User: The target is a transcriptional regulator, and the binder is an antibody Fv.

Target sequence: MSVSTVPVMHLARPHRPVVVAGMLSELRGPTAGLVELPLRLWWNPHRAFDLSQPTMLLWMYENVLREAIRIDEIQAYIDGPTLIRVWPDLNLPRGVRAAWEARHRPLREASARR

Starting Fv: VH: EVQLVQSGAEVKKPGSSVKVSCKASGYTFIYSRVSWVRQAPGQGLEWMGEIMPIFDNKYYAQKFQGRVTITADESTSTAYMELSSLRSEDTAVYYCARFFGSSDDSGYYWGQGTLVTVSS VL: NFMLTQPHSVSESPGKTVTISCTRSSGIDDDFSLQWYQQRPGSAPTTVIYRNDERPSGVPDRFSGSIDSSSNSASLTISGLKTEDEADYYCQSWDFTLRAWVFGGGTKLTVL

Predicted starting complex, target first:
Amino acid sequence: MSVSTVPVMHLARPHRPVVVAGMLSELRGPTAGLVELPLRLWWNPHRAFDLSQPTMLLWMYENVLREAIRIDEIQAYIDGPTLIRVWPDLNLPRGVRAAWEARHRPLREASARR
Amino acid sequence: EVQLVQSGAEVKKPGSSVKVSCKASGYTFIYSRVSWVRQAPGQGLEWMGEIMPIFDNKYYAQKFQGRVTITADESTSTAYMELSSLRSEDTAVYYCARFFGSSDDSGYYWGQGTLVTVSS
Amino acid sequence: NFMLTQPHSVSESPGKTVTISCTRSSGIDDDFSLQWYQQRPGSAPTTVIYRNDERPSGVPDRFSGSIDSSSNSASLTISGLKTEDEADYYCQSWDFTLRAWVFGGGTKLTVL
Repeated sequence: MSVSTVPVMHLARPHRPVVVAGMLSELRGPTAGLVELPLRLWWNPHRAFDLSQPTMLLWMYENVLREAIRIDEIQAYIDGPTLIRVWPDLNLPRGVRAAWEARHRPLREASARR
Repeated sequence: EVQLVQSGAEVKKPGSSVKVSCKASGYTFIYSRVSWVRQAPGQGLEWMGEIMPIFDNKYYAQKFQGRVTITADESTSTAYMELSSLRSEDTAVYYCARFFGSSDDSGYYWGQGTLVTVSS
Repeated sequence: NFMLTQPHSVSESPGKTVTISCTRSSGIDDDFSLQWYQQRPGSAPTTVIYRNDERPSGVPDRFSGSIDSSSNSASLTISGLKTEDEADYYCQSWDFTLRAWVFGGGTKLTVL
């Protein structure tokens, strides 16, 4: 995407919006057990994530935050306190991380401590 | 247009149970939490618990833990609240509510309320 | 766990402005989120403010919300007060520790 063309055309990134929750209190997803993601959010045949496994928790969060195009998808799968706790460990595209940190001070503070 | 339509009023005896239904329309049911709130006559609002239907994920207020069961049926887009071991102080209007919803609306809607009267 | 404290009642004349306070007893950060509900006698509550200061479609702009993080408080302000604004008003916020919604005790607004 060039600096000069974004408002007119959606050529560079029409399917990559950054969706950010308005408030972390809206994020009250599951904190335990097995969670299945729909194919739109996770393309692999193993779609269940055991939230007791730290690596699987991070993978689920990374995929939801990267791939969601609607806020209700994020609200369904992400827990606010958990997000703050794991935020430094998430491997996210720079734009996604920046958008969330611009909106939510607890996430900026979590990133500063890493 | 989001709508939450509840089942009708009930009269119950002490010691029995009541199950109130809340049929949702106008939004994607499985992605939105349904909360239950009650209001005794002349009193304020008291949150009882909620469910996220897609995961059967439930939170209950500590006061009602052990007496309340909240469930959801995706096929009918209906949430249920069952309160057991009823006492006279359980006489109240019971509301279902959606406090956060999809990103394309305000997401804060209330059902019409269901009066439950517990009398001997 | 926190409590939300509201005045028991407030009154004001038609056309004037009233402010209803809601004070949280502990633990507010910049992502504090508070809702306001209006309940007329015999009716279900309706939402007048969500996410601290946003209005649902159909709520007049004379209803406004604000927060003051330094004092752990929120305010509902109703300008151009009308007799139909006479109702009970409840604030609400989420307790992350208890994973529970907390309501204030309610404020009865009388329009005289």

What site does the Fv sit on?

Expert: It covers the target's stretch from M23 to P30, including R28, and a mostly helical region from I71 to P81, and it reaches H104, R105 and P106. Binder residues are marked HC for heavy chain or LC for light chain, and numbering is sequential along each chain, not by an antibody scheme. All structures and outcomes here are computed, not measured, with each effect coming from a comparison of predicted interfaces.

User: HC S102, in CDR-H3, rests against target D72. Is HC S102A expected to increase affinity for the target?

Expert: No; essentially no change is expected, so the starting design remains the running best. The alanine only grazes target I71 and Q75, while HC F99 gains a backbone hydrogen bond to target R28. The serine hydroxyl seems to contribute little.

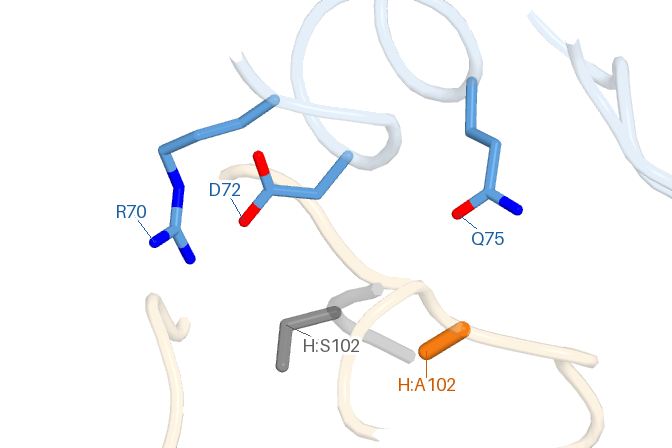
HC S102A with target R70, D72 and Q75, showing the old side chain in gray, the new one in orange and target residues in blue. Dashes in these pictures mark polar contacts in a single prediction; the text counts only contacts that most of the models share.

User: LC W101, in CDR-L3, lies against target R28. Would swapping the running best for the LC W101D mutant improve our hit?

Expert: Yes, an improvement is predicted, and this mutant becomes the running best. The aspartate forms a salt bridge with target R28, which already pairs with HC E50 in the starting design. LC D31 gains a backbone hydrogen bond to target S25, while some packing on target M23, R28 and D72 is lost. A carboxylate probably suits the arginine's positive charge better than a bulky ring does here.

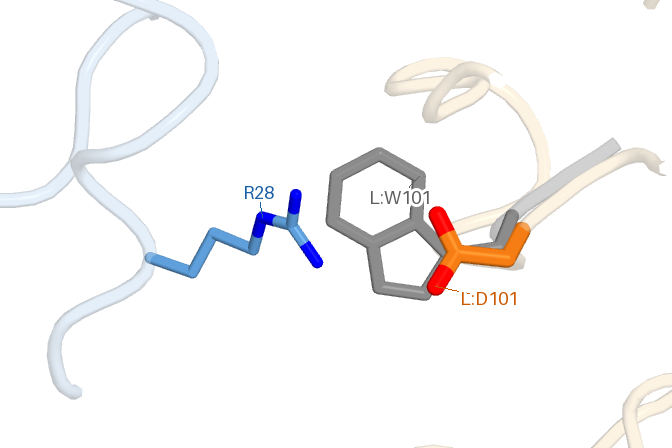
LC W101D beside target R28.

User: HC F55, in CDR-H2, touches target P30, V35, A76 and Y77. Does HC F55N leave binding intact?

Expert: Yes, and it improves predicted binding greatly, so it joins LC W101D in the running best. The asparagine keeps contact with target Y77 and hydrogen-bonds to the backbone of target A76. Around it, HC N57 settles against target P30, HC Y59 bonds to the backbone of target G29, and HC F100 regains contact with target R28. The likely reason is that a small amide satisfies a backbone group that phenylalanine cannot, and may let the loop fit more closely.

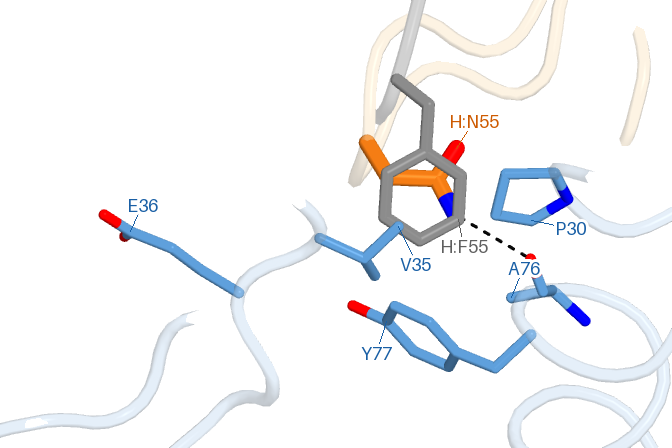
HC F55N among target P30, V35, E36, A76 and Y77.

User: HC F100, in CDR-H3, leans on target E26 and R28. In terms of binding, is HC F100W an improvement or a regression over the running best?

Expert: Neither; it is predicted to perform on par and is not kept. Tryptophan touches the same target residues, so the larger ring apparently finds nothing more to use.

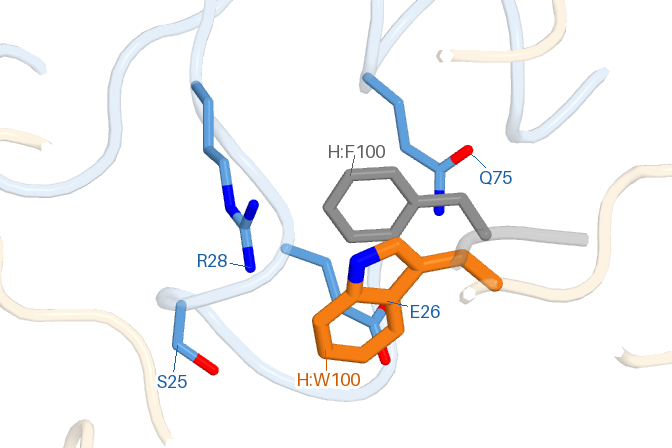
HC F100W with target S25, E26, R28 and Q75.

User: In the running best, HC S102 only brushes target I71 and D72. What verdict would you give HC S102K?

Expert: Neutral; predicted binding is flat, and serine stays. The lysine makes no salt bridge with target D72 and instead lies near the like charge of target R70. Its flexibility may keep that from being costly.

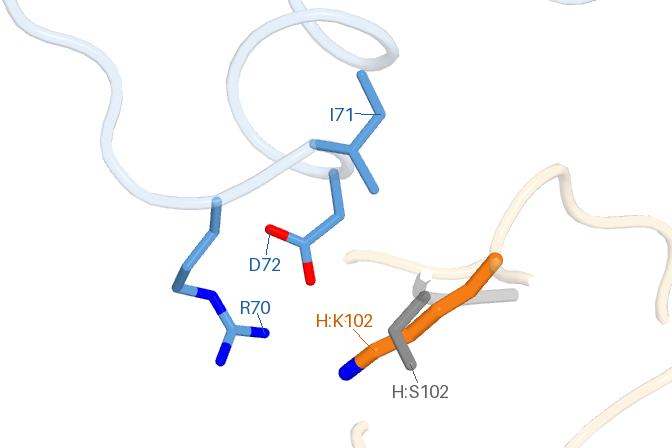
HC S102K with target R70, I71 and D72.

User: Back at HC F100, whose ring meets target E26 and R28, is HC F100T expected to increase affinity?

Expert: No; affinity is expected to stay about level, and the running best stands. Threonine gives up those contacts and only skims target Q75. Since both a larger and a smaller side chain are tolerated, this packing probably carries little of the interface.

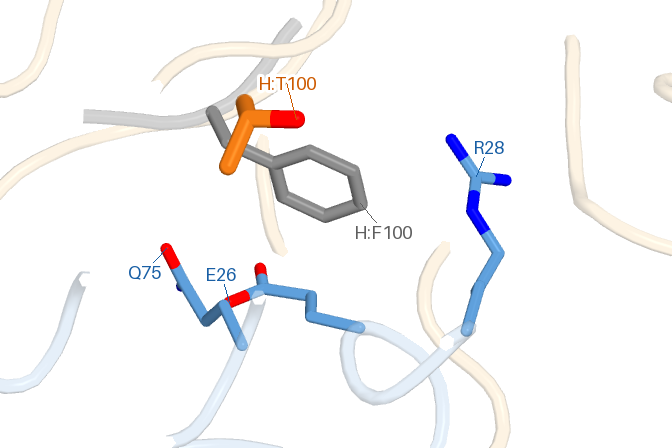
HC F100T with target E26, R28 and Q75.

User: Given the faint contact of HC S102 with target I71 and D72, would moving to the HC S102R mutant improve our hit?

Expert: No, it is predicted to be a lateral change and is left behind. The arginine finds no stable partner on the target. With alanine, lysine and arginine all comparable to serine, this position looks peripheral.

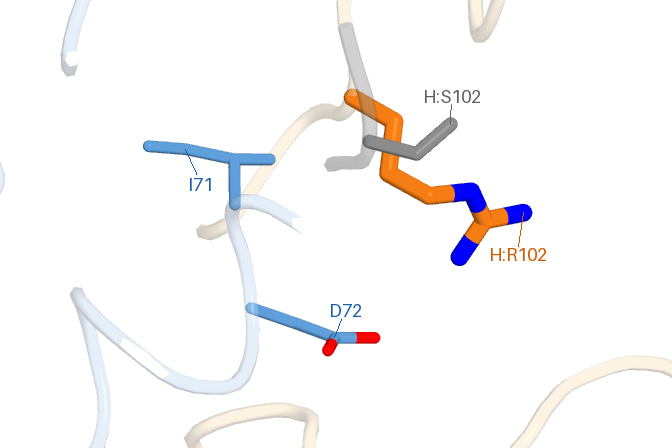
HC S102R with target I71 and D72.

User: HC Y31, in CDR-H1, sits against target D72, E73 and A76. Does HC Y31F leave binding intact?

Expert: Yes, modelled binding is essentially untouched, and the change is not adopted. Phenylalanine still meets target D72 and E73 but no longer A76, and LC D30 adds packing against target R105. The tyrosine hydroxyl appears dispensable.

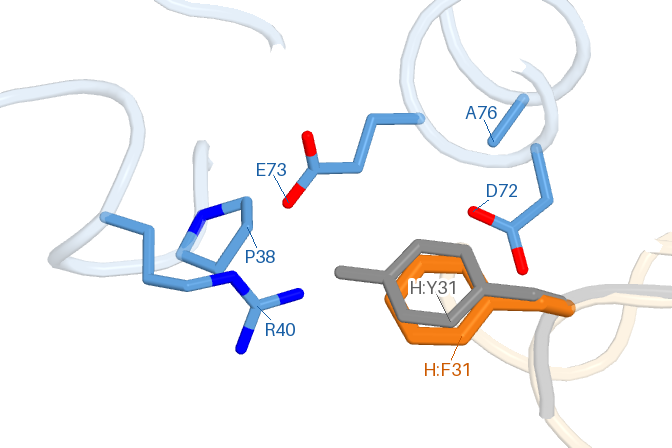
HC Y31F with target P38, R40, D72, E73 and A76.

User: LC R51, in CDR-L2, contacts target M23 and E26 and forms a salt bridge with the latter. Is LC R51L an improvement or a regression?

Expert: Neither; its computed binding is on par with the running best, which keeps the arginine. Leucine reaches target M23 and E26 only lightly, the salt bridge goes, and HC F100 loses contact with target E26. The bridge may earn little overall, as often happens when water competes for the charges.

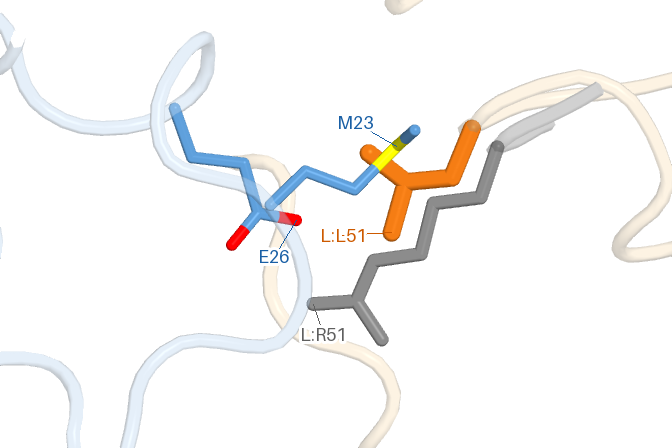
LC R51L with target M23 and E26.

User: What verdict would you give HC Y31N, which replaces the ring lying on target D72, E73 and A76?

Expert: Favourable; predicted binding goes up, and the change is carried forward with LC W101D and HC F55N. The asparagine rests on target D72 alone, and LC W94 regains contact with target S25. Since phenylalanine made no difference, a small polar group may suit this acidic patch better than a ring, though the contacts do not clearly explain the gain.

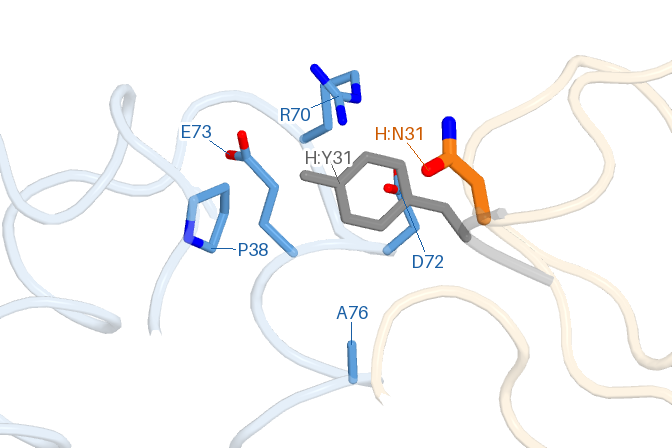
HC Y31N with target P38, R70, D72, E73 and A76.

User: LC R51 still touches target M23 and pairs with target E26. Is LC R51N expected to raise affinity?

Expert: No; no real change is expected, and the running best stays. Asparagine keeps the contact with target M23 but lacks the salt bridge. As with leucine, this suggests the charge pair is optional.

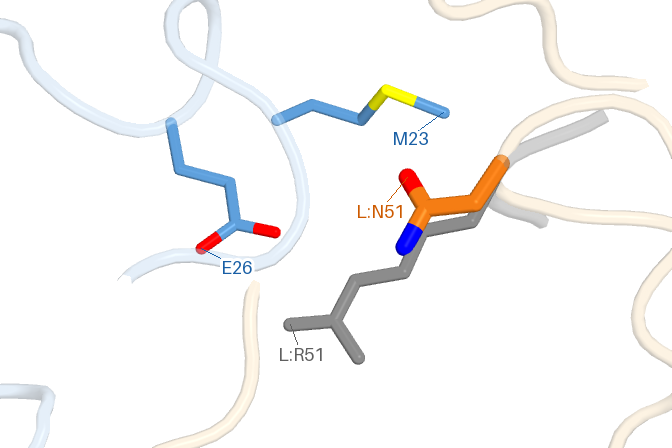
LC R51N with target M23 and E26.

User: LC F96, in CDR-L3, nestles against target L24, S25 and P81. Would swapping the running best for LC F96M improve our hit?

Expert: No, the prediction is a sideways move, so phenylalanine remains. Methionine covers the same residues and also target G80. A flexible nonpolar chain seems to serve this patch as well as a ring.

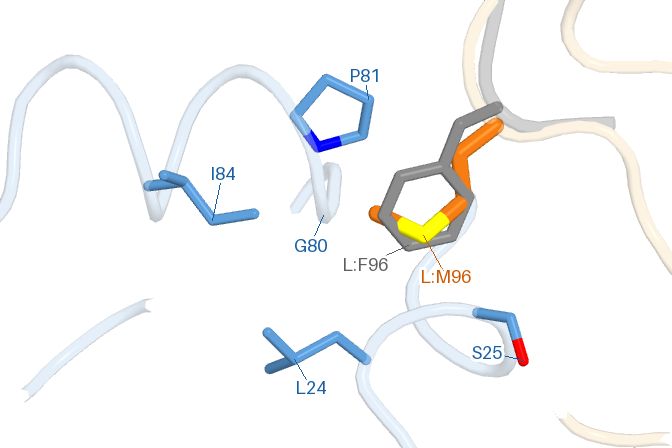
LC F96M with target L24, S25, G80, P81 and I84.

User: HC N55 hydrogen-bonds to the backbone of target A76 and touches target Y77. Does HC N55L leave binding intact?

Expert: No, it is predicted to impair binding, so asparagine is retained. Leucine lies against target P30 and Y77 but loses the backbone bond, and a new hydrogen bond from HC N31 to target D72 does not make up for it. Leucine is close to asparagine in size, and both it and phenylalanine fare worse, which points to the polar amide as what matters.

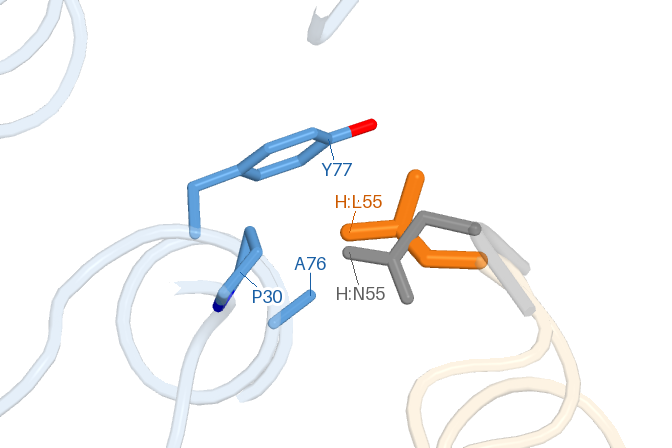
HC N55L with target P30, A76 and Y77.

User: HC R33, in CDR-H1, bonds to the backbone of target E26 and presses against the like-charged target R28. Is HC R33Q an improvement or a regression?

Expert: Neither; it is modelled as on par and is not taken up. Glutamine loses the backbone bond and scarcely reaches target R28, which also loses its salt bridge with LC D101 and its packing with HC Y59. Meanwhile, HC D104 gains a salt bridge with target R70, and LC F96 reaches target I84. Those gains and the relief of charge repulsion may offset the losses.

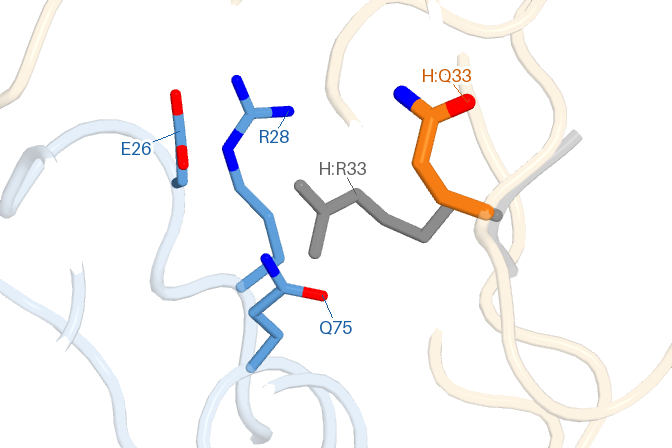
HC R33Q with target E26, R28 and Q75.

User: HC M52, in CDR-H2, rests on target A76. What verdict would you give HC M52D?

Expert: Unfavourable; predicted binding drops sharply, and methionine stays. The aspartate makes only glancing contact with target G29 and P30, and the interface rearranges. HC E50 loses its salt bridge with target R28, HC N55 its bond to the backbone of target A76, and HC N31 its contact with target D72. Instead, HC R33 bonds to the backbone of target G29, and HC I54 meets target A76 and Y77. Putting a charge in place of nonpolar packing probably unseats the surrounding loop.

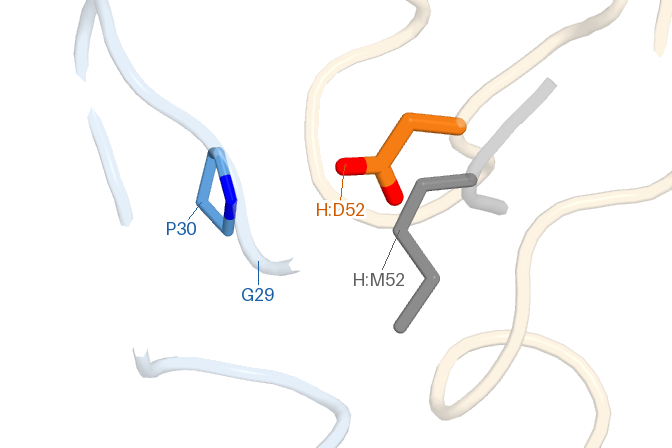
HC M52D with target G29 and P30, the old binder laid onto the new pose.

User: Which design comes out best overall?

Expert: The one carrying LC W101D, HC F55N and HC Y31N. It is predicted to bind far better than the start, and its interface is modelled with confidence.

Final Fv: VH: EVQLVQSGAEVKKPGSSVKVSCKASGYTFINSRVSWVRQAPGQGLEWMGEIMPINDNKYYAQKFQGRVTITADESTSTAYMELSSLRSEDTAVYYCARFFGSSDDSGYYWGQGTLVTVSS VL: NFMLTQPHSVSESPGKTVTISCTRSSGIDDDFSLQWYQQRPGSAPTTVIYRNDERPSGVPDRFSGSIDSSSNSASLTISGLKTEDEADYYCQSWDFTLRADVFGGGTKLTVL

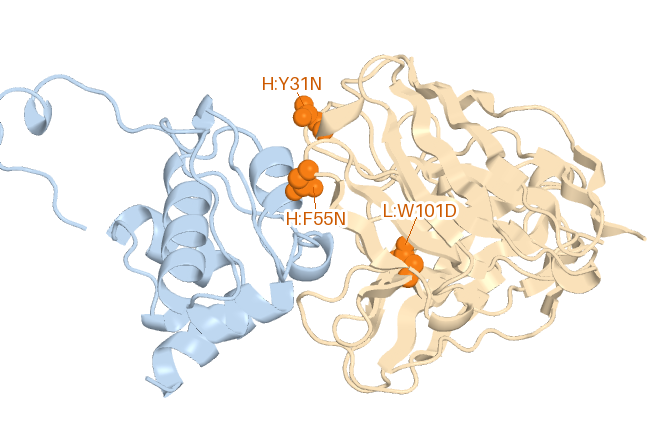
The whole final complex, with the target in pale blue, the binder in pale orange and the side chains that differ from the start as orange spheres.

User: What does this target want from a binder?

Expert: The predictions favour acidic side chains around target R28, supplied by HC E50 and LC D101. Beside target A76, they favour nonpolar packing from HC M52 and an amide at HC 55 that can bond to the backbone, with HC N57 and HC Y59 bonding to the backbone of the target's R28 loop. Near target D72, they prefer a small polar asparagine at HC 31 to an aromatic ring.

Phenylalanine or methionine at LC 96 covers target L24 and P81 about equally well. The modelled interface also pairs LC D30 with target R105 and LC R99 with target D79, though no mutant tests their worth. HC 33, HC 100, HC 102 and LC 51 tolerate the changes tried without a predicted gain.

The predictions argue against tryptophan at LC 101, a hydrophobic residue at HC 55, and aspartate in place of the methionine at HC 52.